# Tuning a minibinder against Cmr5

Target, the CRISPR type III-B/RAMP module-associated protein Cmr5: MQPRSQIVATAAFERINSRKDKSIEENKKYATLAHKLPTMVLQNGLAQATGFLLAKSEDHHKALLEDLTAVFKQVDAKLANIADDDKGEALHNEIIQSDLHQIMRYTREALEIAGWLRRYVQGVLKIDATGEVNDDHHNPAEAK

Starting binder, a 71-residue minibinder: SALERFERDAKGFLRANSRVLLGFGRVARSRSERGLPPSPENERALARFMAAAGSEPQAFMRRLARIEAAQ

Co-folded model of the target and the binder:
Amino acid sequence: MQPRSQIVATAAFERINSRKDKSIEENKKYATLAHKLPTMVLQNGLAQATGFLLAKSEDHHKALLEDLTAVFKQVDAKLANIADDDKGEALHNEIIQSDLHQIMRYTREALEIAGWLRRYVQGVLKIDATGEVNDDHHNPAEAK
Amino acid sequence: SALERFERDAKGFLRANSRVLLGFGRVARSRSERGLPPSPENERALARFMAAAGSEPQAFMRRLARIEAAQ
Repeated sequence: MQPRSQIVATAAFERINSRKDKSIEENKKYATLAHKLPTMVLQNGLAQATGFLLAKSEDHHKALLEDLTAVFKQVDAKLANIADDDKGEALHNEIIQSDLHQIMRYTREALEIAGWLRRYVQGVLKIDATGEVNDDHHNPAEAK
Repeated sequence: SALERFERDAKGFLRANSRVLLGFGRVARSRSERGLPPSPENERALARFMAAAGSEPQAFMRRLARIEAAQ
């Protein structure tokens, strides 16, 4: 059993669970973005993925960056004390200033975090990988 | 050394790409503050930049693996 995996999952759950109070429209946008995050990290790298979130500046991009930052601060001691700022640049700036070993570690952590965020978006917010609200009414076994 | 050169090149790449992305962010925030929708031209330019940037995790993994193998 890996204590880190439980810490990541718990921290990610807290972020997604708090989104229950957001509108369904905002959560659909967040869900679509969260489902794309792992691909952006794998295709563009973590530095460019976090920079992309800063480049868009919309509420759901800012929210995802804030959630990613909050989980990172709980699971990686090197990042525990990075500042929260209203632009969300703190995580990105730490990544681009890190050495390559640190960036590799952060990349593995980011992919794990993103995996839990996607899972909880589906399980807690009931929004599937396409960004559609998925309640029991749309269960594929019942769609016949 | 090869490791020092690799680290210098990688950091230069990350800094250059960061400047471009933060520049897109400044344009987006300026437009949002003026009540304007995102610029379609700038959105397409950002998409093209992201598509052209290449896979950073694969590039770092390959370069570090080669350095580790040389030791």

The target site is mostly helical, taking in stretches from Met40 to Glu58 and from Lys87 to Met104. The binder faces it with two helices. All structures here are models, and every effect on binding comes from computation rather than experiment. Each trial alters the parent, meaning the best design so far.

## Trial 1

What happens when E7D+L22F shortens an acid and adds an aromatic ring on helix 1?

Result: Predicted binding is far weaker. In the parent, Glu7 rests against target Leu100 and Leu22 against target Leu54, but the variant cannot be placed reliably. Lost reach or added bulk could be responsible, and the paired changes leave this open.

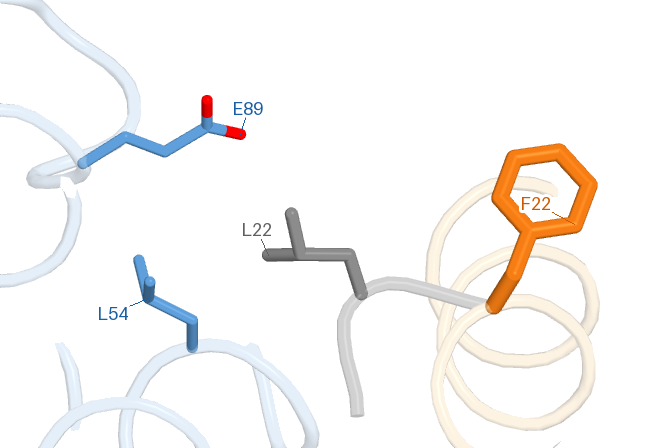
L22F overlaid on the parent's pose near target Leu54 and Glu89, with the old side chain gray, the new one orange and target residues blue. These views use one predicted model apiece and draw its polar contacts as dashes; the text follows the consensus of the predictions, so the two can differ.

## Trial 2

How does S18V, on helix 1, affect the design?

Result: Computed binding goes down sharply. Binder Ser18 hydrogen-bonds to target His92 and touches Ile96, while the variant has no dependable bound model. Valine is branched and lacks a hydroxyl, so it probably sacrifices that bond and may crowd the spot.

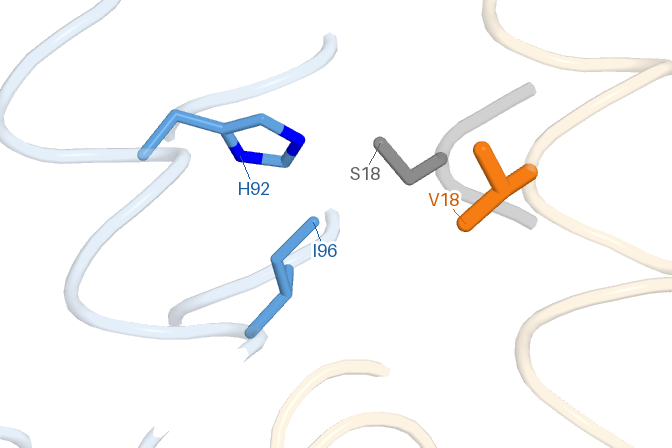
S18V overlaid on the parent's pose, with target His92 and Ile96.

## Trial 3

What follows from E56N, which removes a charge from helix 2?

Result: The change is predicted to be severely damaging. No convincing complex emerges, although the parent's Glu56 has no steady partner on the target. The contacts do not explain this loss.

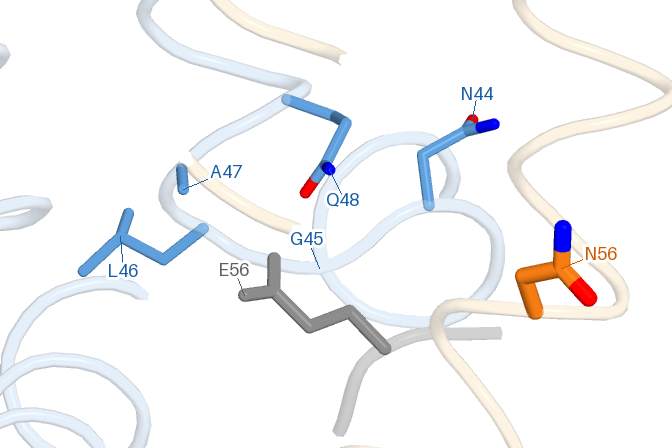
E56N overlaid on the parent's pose, with target Asn44 through Gln48.

## Trial 4

How does E56H fare at the same position?

Result: Predicted binding is reduced. Like the glutamate, binder His56 makes no lasting target contact. Elsewhere, binder Arg29 gains a salt bridge to target Glu89, and binder Asn17 leaves target Gln48. With both replacements unfavorable, Glu56 may act indirectly, perhaps on the binder's own shape.

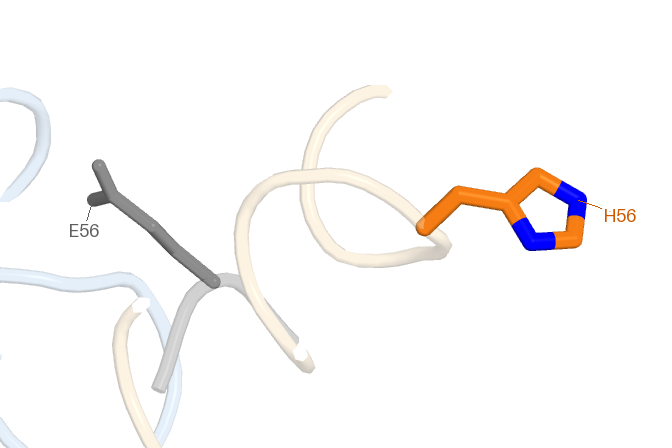
E56H with the parent overlaid on the new pose and no target residue close enough to draw.

## Trial 5

What does N17Q do by lengthening an amide on helix 1?

Result: Predicted binding is essentially unchanged. Either binder side chain lies against target Gln48, so the extra methylene seems to preserve the contact without adding anything. The parent keeps Asn17.

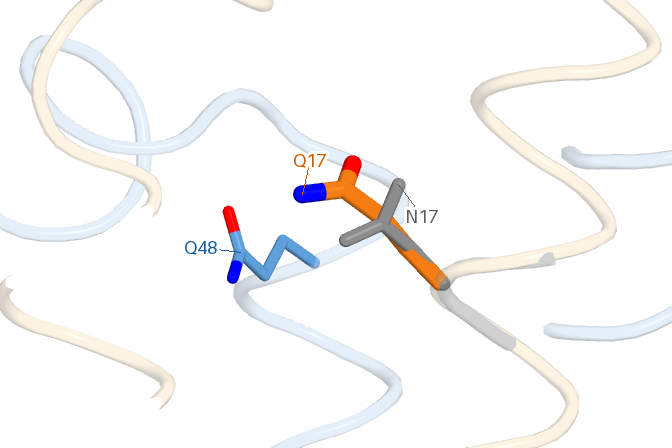
N17Q beside target Gln48.

## Trial 6

What is the effect of L21V+F60I, with one change on each helix?

Result: Computed binding goes down steeply. The parent's Leu21 covers target Gln48 and Gly51, and its Phe60 meets target Leu100; the variant's placement is uncertain. Both replacements are smaller and beta-branched, which could leave gaps or strain the helices, but neither is tested alone.

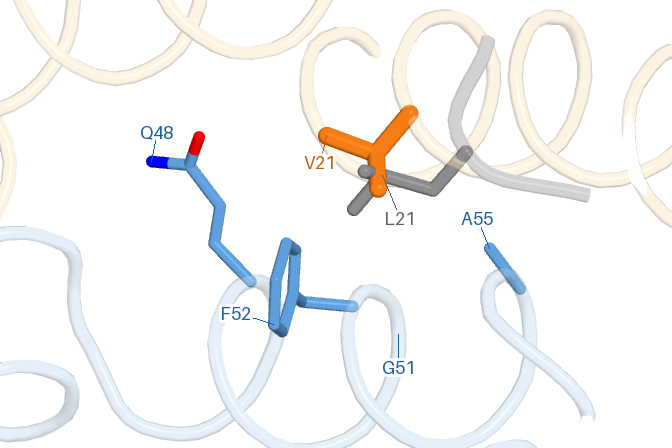
L21V with target Gln48, Gly51, Phe52 and Ala55.

## Trial 7

How does the design respond to L46Y on helix 2?

Result: Predicted binding is much weaker. Binder Leu46 nestles among target Phe52, Ala55 and Lys56, and with tyrosine no reliable arrangement is found. A large, rigid ring with a polar tip probably fits this space poorly.

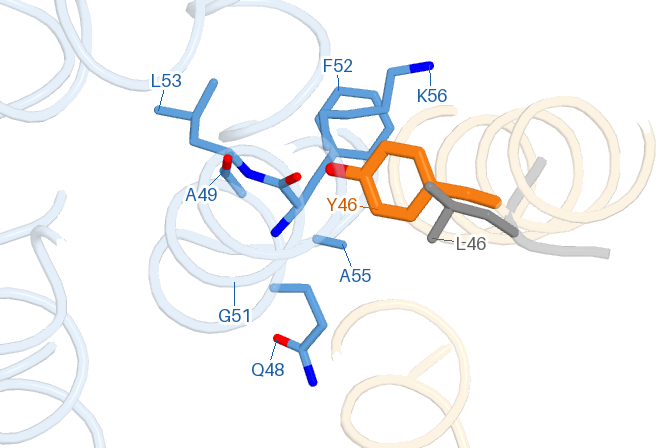
L46Y overlaid on the parent's pose, with nearby target residues including Phe52, Ala55 and Lys56.

## Trial 8

What comes of F13Y+A53K, adding a hydroxyl to helix 1 and a charge to helix 2?

Result: The pair is predicted to be advantageous, and this design becomes the parent. Binder Phe13 only grazes target Gln48, whereas Tyr13 hydrogen-bonds to it. Binder Ala53 brushes target Asn44, while Lys53 has no steady partner here. Farther along, binder Glu68 gains a salt bridge with target Arg108, and binder Met61 leaves target Met104. The tyrosine's bond is a plausible contributor, but the two changes cannot be separated.

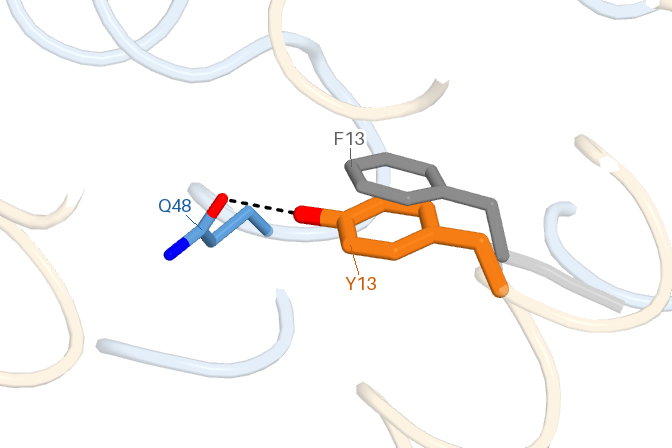
F13Y beside target Gln48.

## Trial 9

What happens when F49L removes an aromatic ring from helix 2?

Result: Predicted binding is greatly reduced. The variant has no trustworthy bound model, yet the parent's Phe49 only skims target Gln48. So faint a contact hardly explains the loss; the ring may instead support the binder's fold.

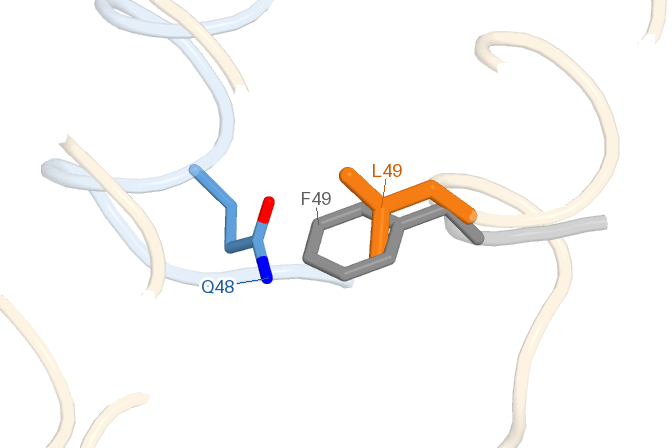
F49L beside target Gln48.

## Trial 10

What does G54R do on helix 2?

Result: Computed binding goes up, and the change is carried forward. Binder Gly54 has no steady contact, but Arg54 lies along target Gln43 and hydrogen-bonds to it. Binder Met50 also reaches target Met40, while some contacts with target Leu100 and Met104 disappear. Arginine's length and hydrogen-bond donors appear to suit this polar patch.

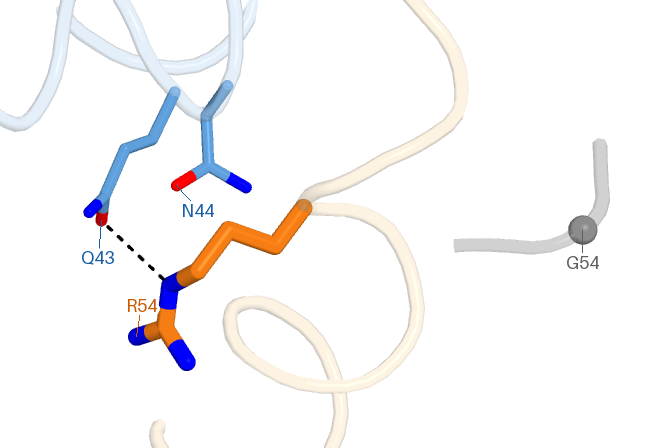
G54R near target Gln43 and Asn44, with the parent overlaid on the new pose.

## Trial 11

How does Q58F, a polar-to-aromatic change on helix 2, compare with the parent?

Result: It is predicted to be tolerated, with no clear gain, so Gln58 stays. Binder Gln58 hydrogen-bonds to the backbone of target Leu42, whereas Phe58 makes nonpolar contact with Leu42 and Met104. Binder Tyr13 and Arg54 lose their hydrogen bonds, while binder Asn17 gains one to target Gln48. These exchanges seem to cancel out.

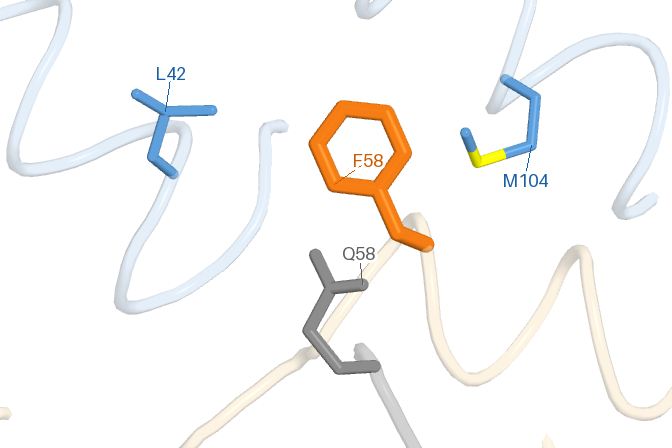
Q58F near target Leu42 and Met104, with the parent overlaid on the new pose.

## Trial 12

What is the effect of L46M+M50E, one turn apart on helix 2?

Result: Together they are predicted to be highly damaging, leaving no reliable complex. In the parent, both residues meet target Phe52. Binder Met50 also touches target Met40 and Asn44, forming a backbone hydrogen bond with the latter. Placing an acid against these largely nonpolar neighbors is likely costly, though L46M may share the blame.

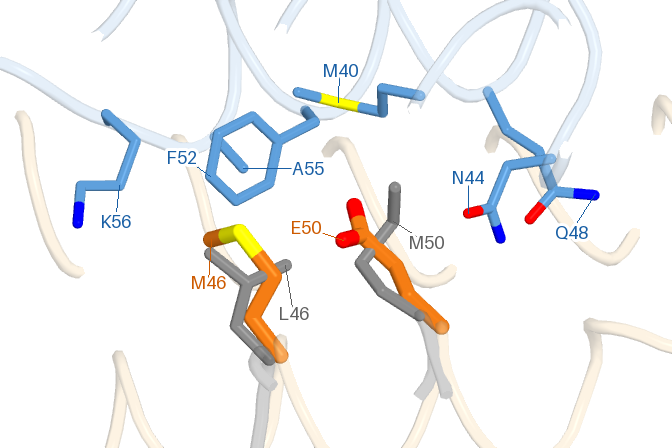
L46M+M50E overlaid on the parent's pose, with target Met40, Asn44, Gln48, Phe52, Ala55 and Lys56.

## Trial 13

How does L22M, on helix 1, fare?

Result: Predicted binding is about the same. Binder Met22 keeps leucine's contact with target Leu54 and adds Gly51, while the salt bridge from binder Arg29 to target Glu89 is lost. A flexible nonpolar chain seems an adequate substitute, but the parent retains Leu22.

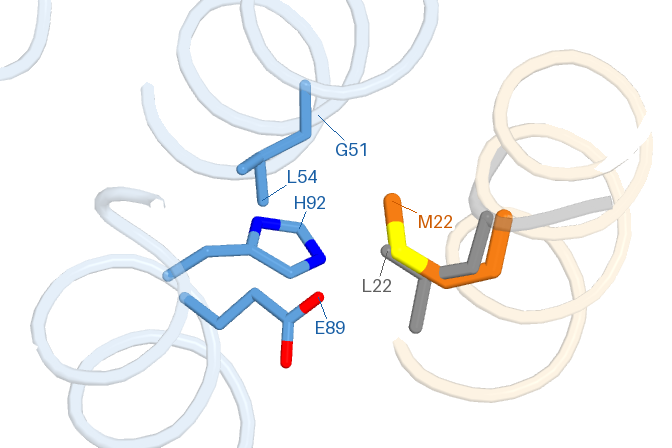
L22M with target Gly51, Leu54, Glu89 and His92.

## Trial 14

What follows from P57Y on helix 2?

Result: Predicted binding is improved, making this the new parent. Binder Pro57 touches only target Asn44, while Tyr57 spreads over Gln43, Asn44 and Gly45. Binder Arg54 adds a hydrogen bond to Asn44, and binder Leu14 meets target Ala47. The bond to target Gln48 passes from binder Tyr13 to Asn17. The broad ring probably helps by covering surface that proline cannot reach.

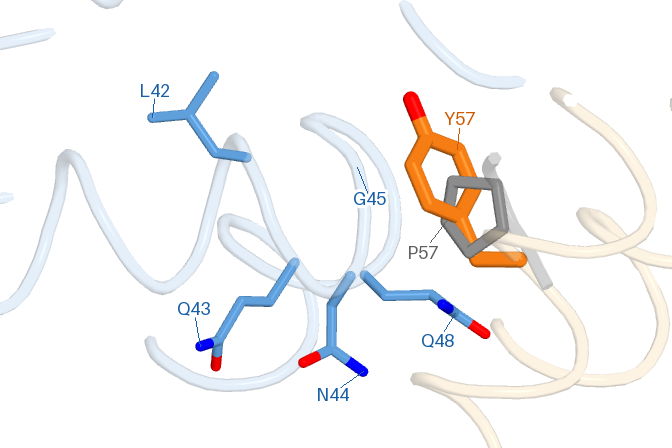
P57Y with target Leu42, Gln43, Asn44, Gly45 and Gln48.

## Trial 15

What does L21Q do by making a helix 1 position polar?

Result: Predicted binding is effectively unchanged, and Leu21 stays. Binder Gln21 still covers target Gln48 and Gly51, and it adds a hydrogen bond to the Gln48 backbone. Binder Tyr13 regains its bond to Gln48 as Asn17 loses its own. The extra bond may merely repay the cost of taking an amide out of water.

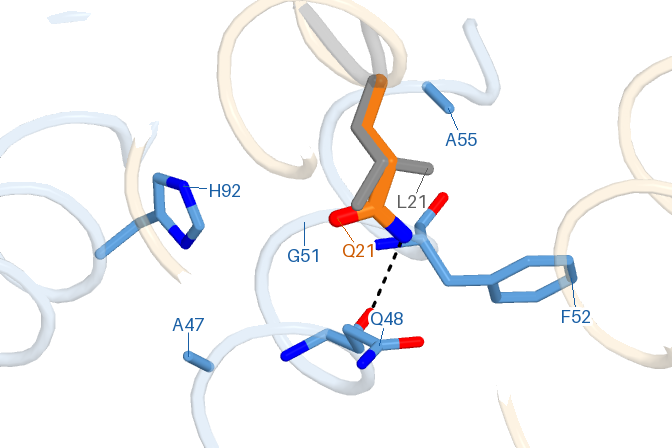
L21Q with nearby target residues including Gln48 and Gly51.

## Trial 16

How does L21Y compare at that position?

Result: The change is predicted to be tolerated but is not adopted. Binder Tyr21 keeps leucine's partners, reaches target Phe52 and hydrogen-bonds to target Gln48. Binder Tyr13 also bonds to Gln48, but Asn17 loses contact with it, and binder Leu14 leaves target Ala47. The ring's gains seem offset by its neighbors' losses.

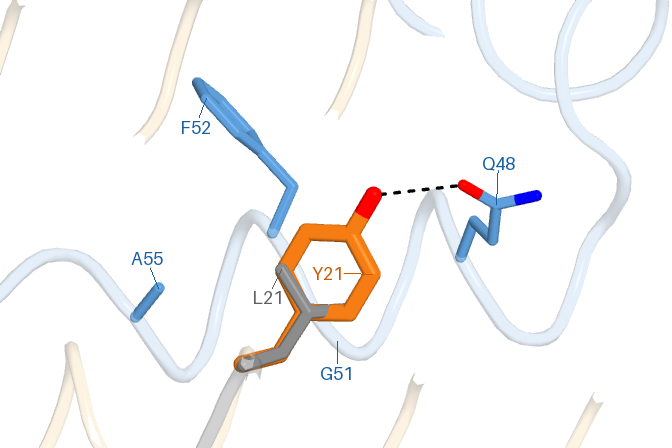
L21Y with target Gln48, Gly51, Phe52 and Ala55.

## Trial 17

What happens when S18Y puts a hydroxyl on a larger side chain?

Result: Predicted binding is far weaker. Binder Tyr18 touches target His92 and Ile96, but hydrogen-bonds to Asn93 instead of His92. Binder Leu14, Leu21 and Leu22 each lose a contact, suggesting that the ring pushes helix 1 away. Together with S18V, this points to a need for a small polar residue.

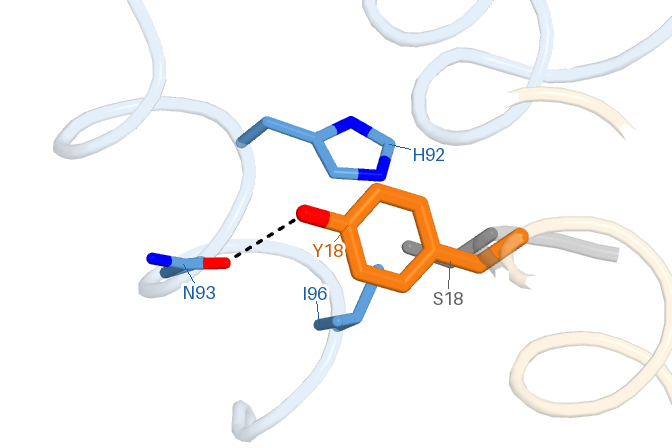
S18Y with target His92, Asn93 and Ile96.

## Trial 18

What is the effect of L22R, which adds a positive charge to helix 1?

Result: Computed binding holds roughly level, so the parent stands. Binder Arg22 trades leucine's contact with target Leu54 for a salt bridge to Glu89 and a hydrogen bond to Asn93. Binder Leu21, Phe24 and Glu43 each give up a packing contact. The polar gains appear only to balance these losses.

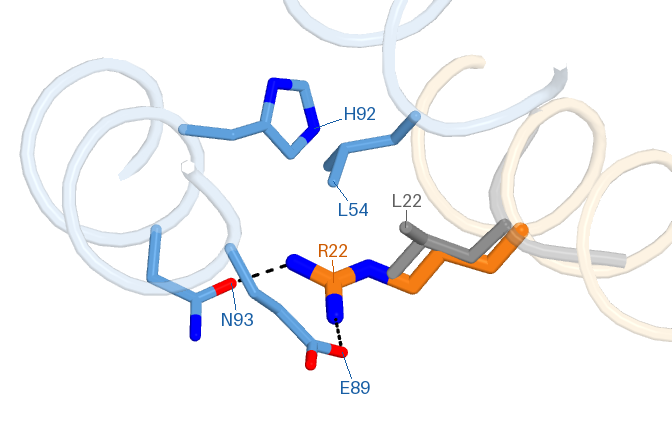
L22R with target Leu54, Glu89, His92 and Asn93.

## Trial 19

How does L64D, late in helix 2, affect the design?

Result: Computed binding goes down. Binder Leu64 leans on target Leu100, but Asp64 finds no steady partner. Binder Asn17 and Leu21 also lose contact with target Gln48, although binder Leu14 gains target Ile96. A short, charged side chain is probably a poor match for the target's leucine.

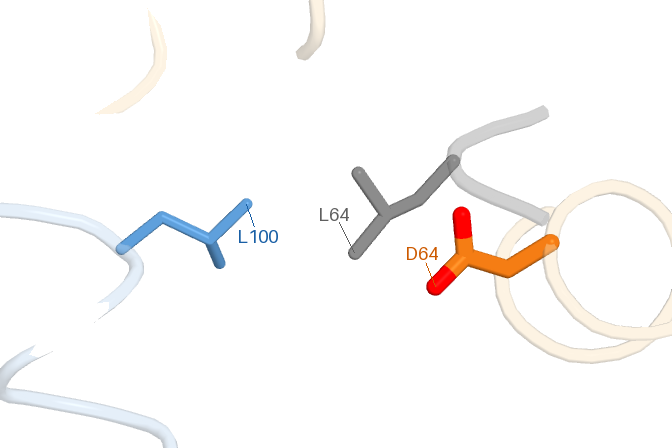
L64D beside target Leu100.

## The best design

The best design carries F13Y+A53K+G54R+P57Y. Its predicted binding is far stronger than the starting binder's, and its interface is modelled with confidence.

Final sequence: SALERFERDAKGYLRANSRVLLGFGRVARSRSERGLPPSPENERALARFMAAKRSEYQAFMRRLARIEAAQ

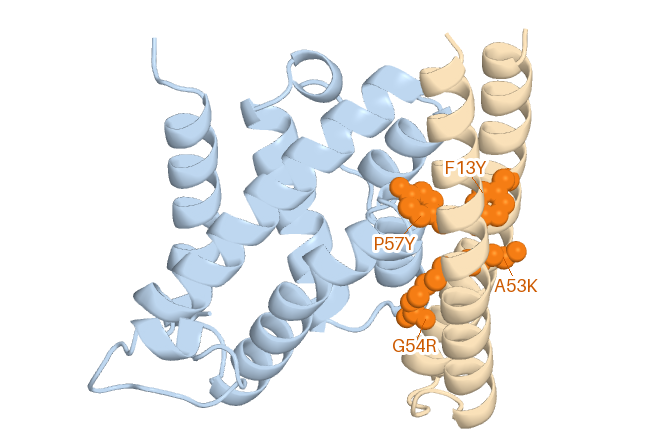
The final complex, with the target pale blue, the binder pale orange and side chains that differ from the start as orange spheres.

## What this target wants

The predictions favor a nonpolar center, with binder Leu46 and Met50 against target Phe52 and its neighbors. They also favor a small hydrogen-bonding residue, binder Ser18, facing target His92, and a nonpolar one, binder Leu64, facing target Leu100. The patch from target Gln43 to Gly45 rewards reach and coverage, supplied by a long hydrogen-bond donor at binder position 54 and an aromatic ring at 57. Binder Tyr13 and Lys53, near target Gln48, are supported only as a pair.

Binder positions 17, 21, 22 and 58 accept some alternatives without predicted gain. The models argue against bulk at binder positions 18 and 46, an acid at 64 and probably one at 50. They also favor keeping binder Phe49 and Glu56, even though neither has much contact with the target.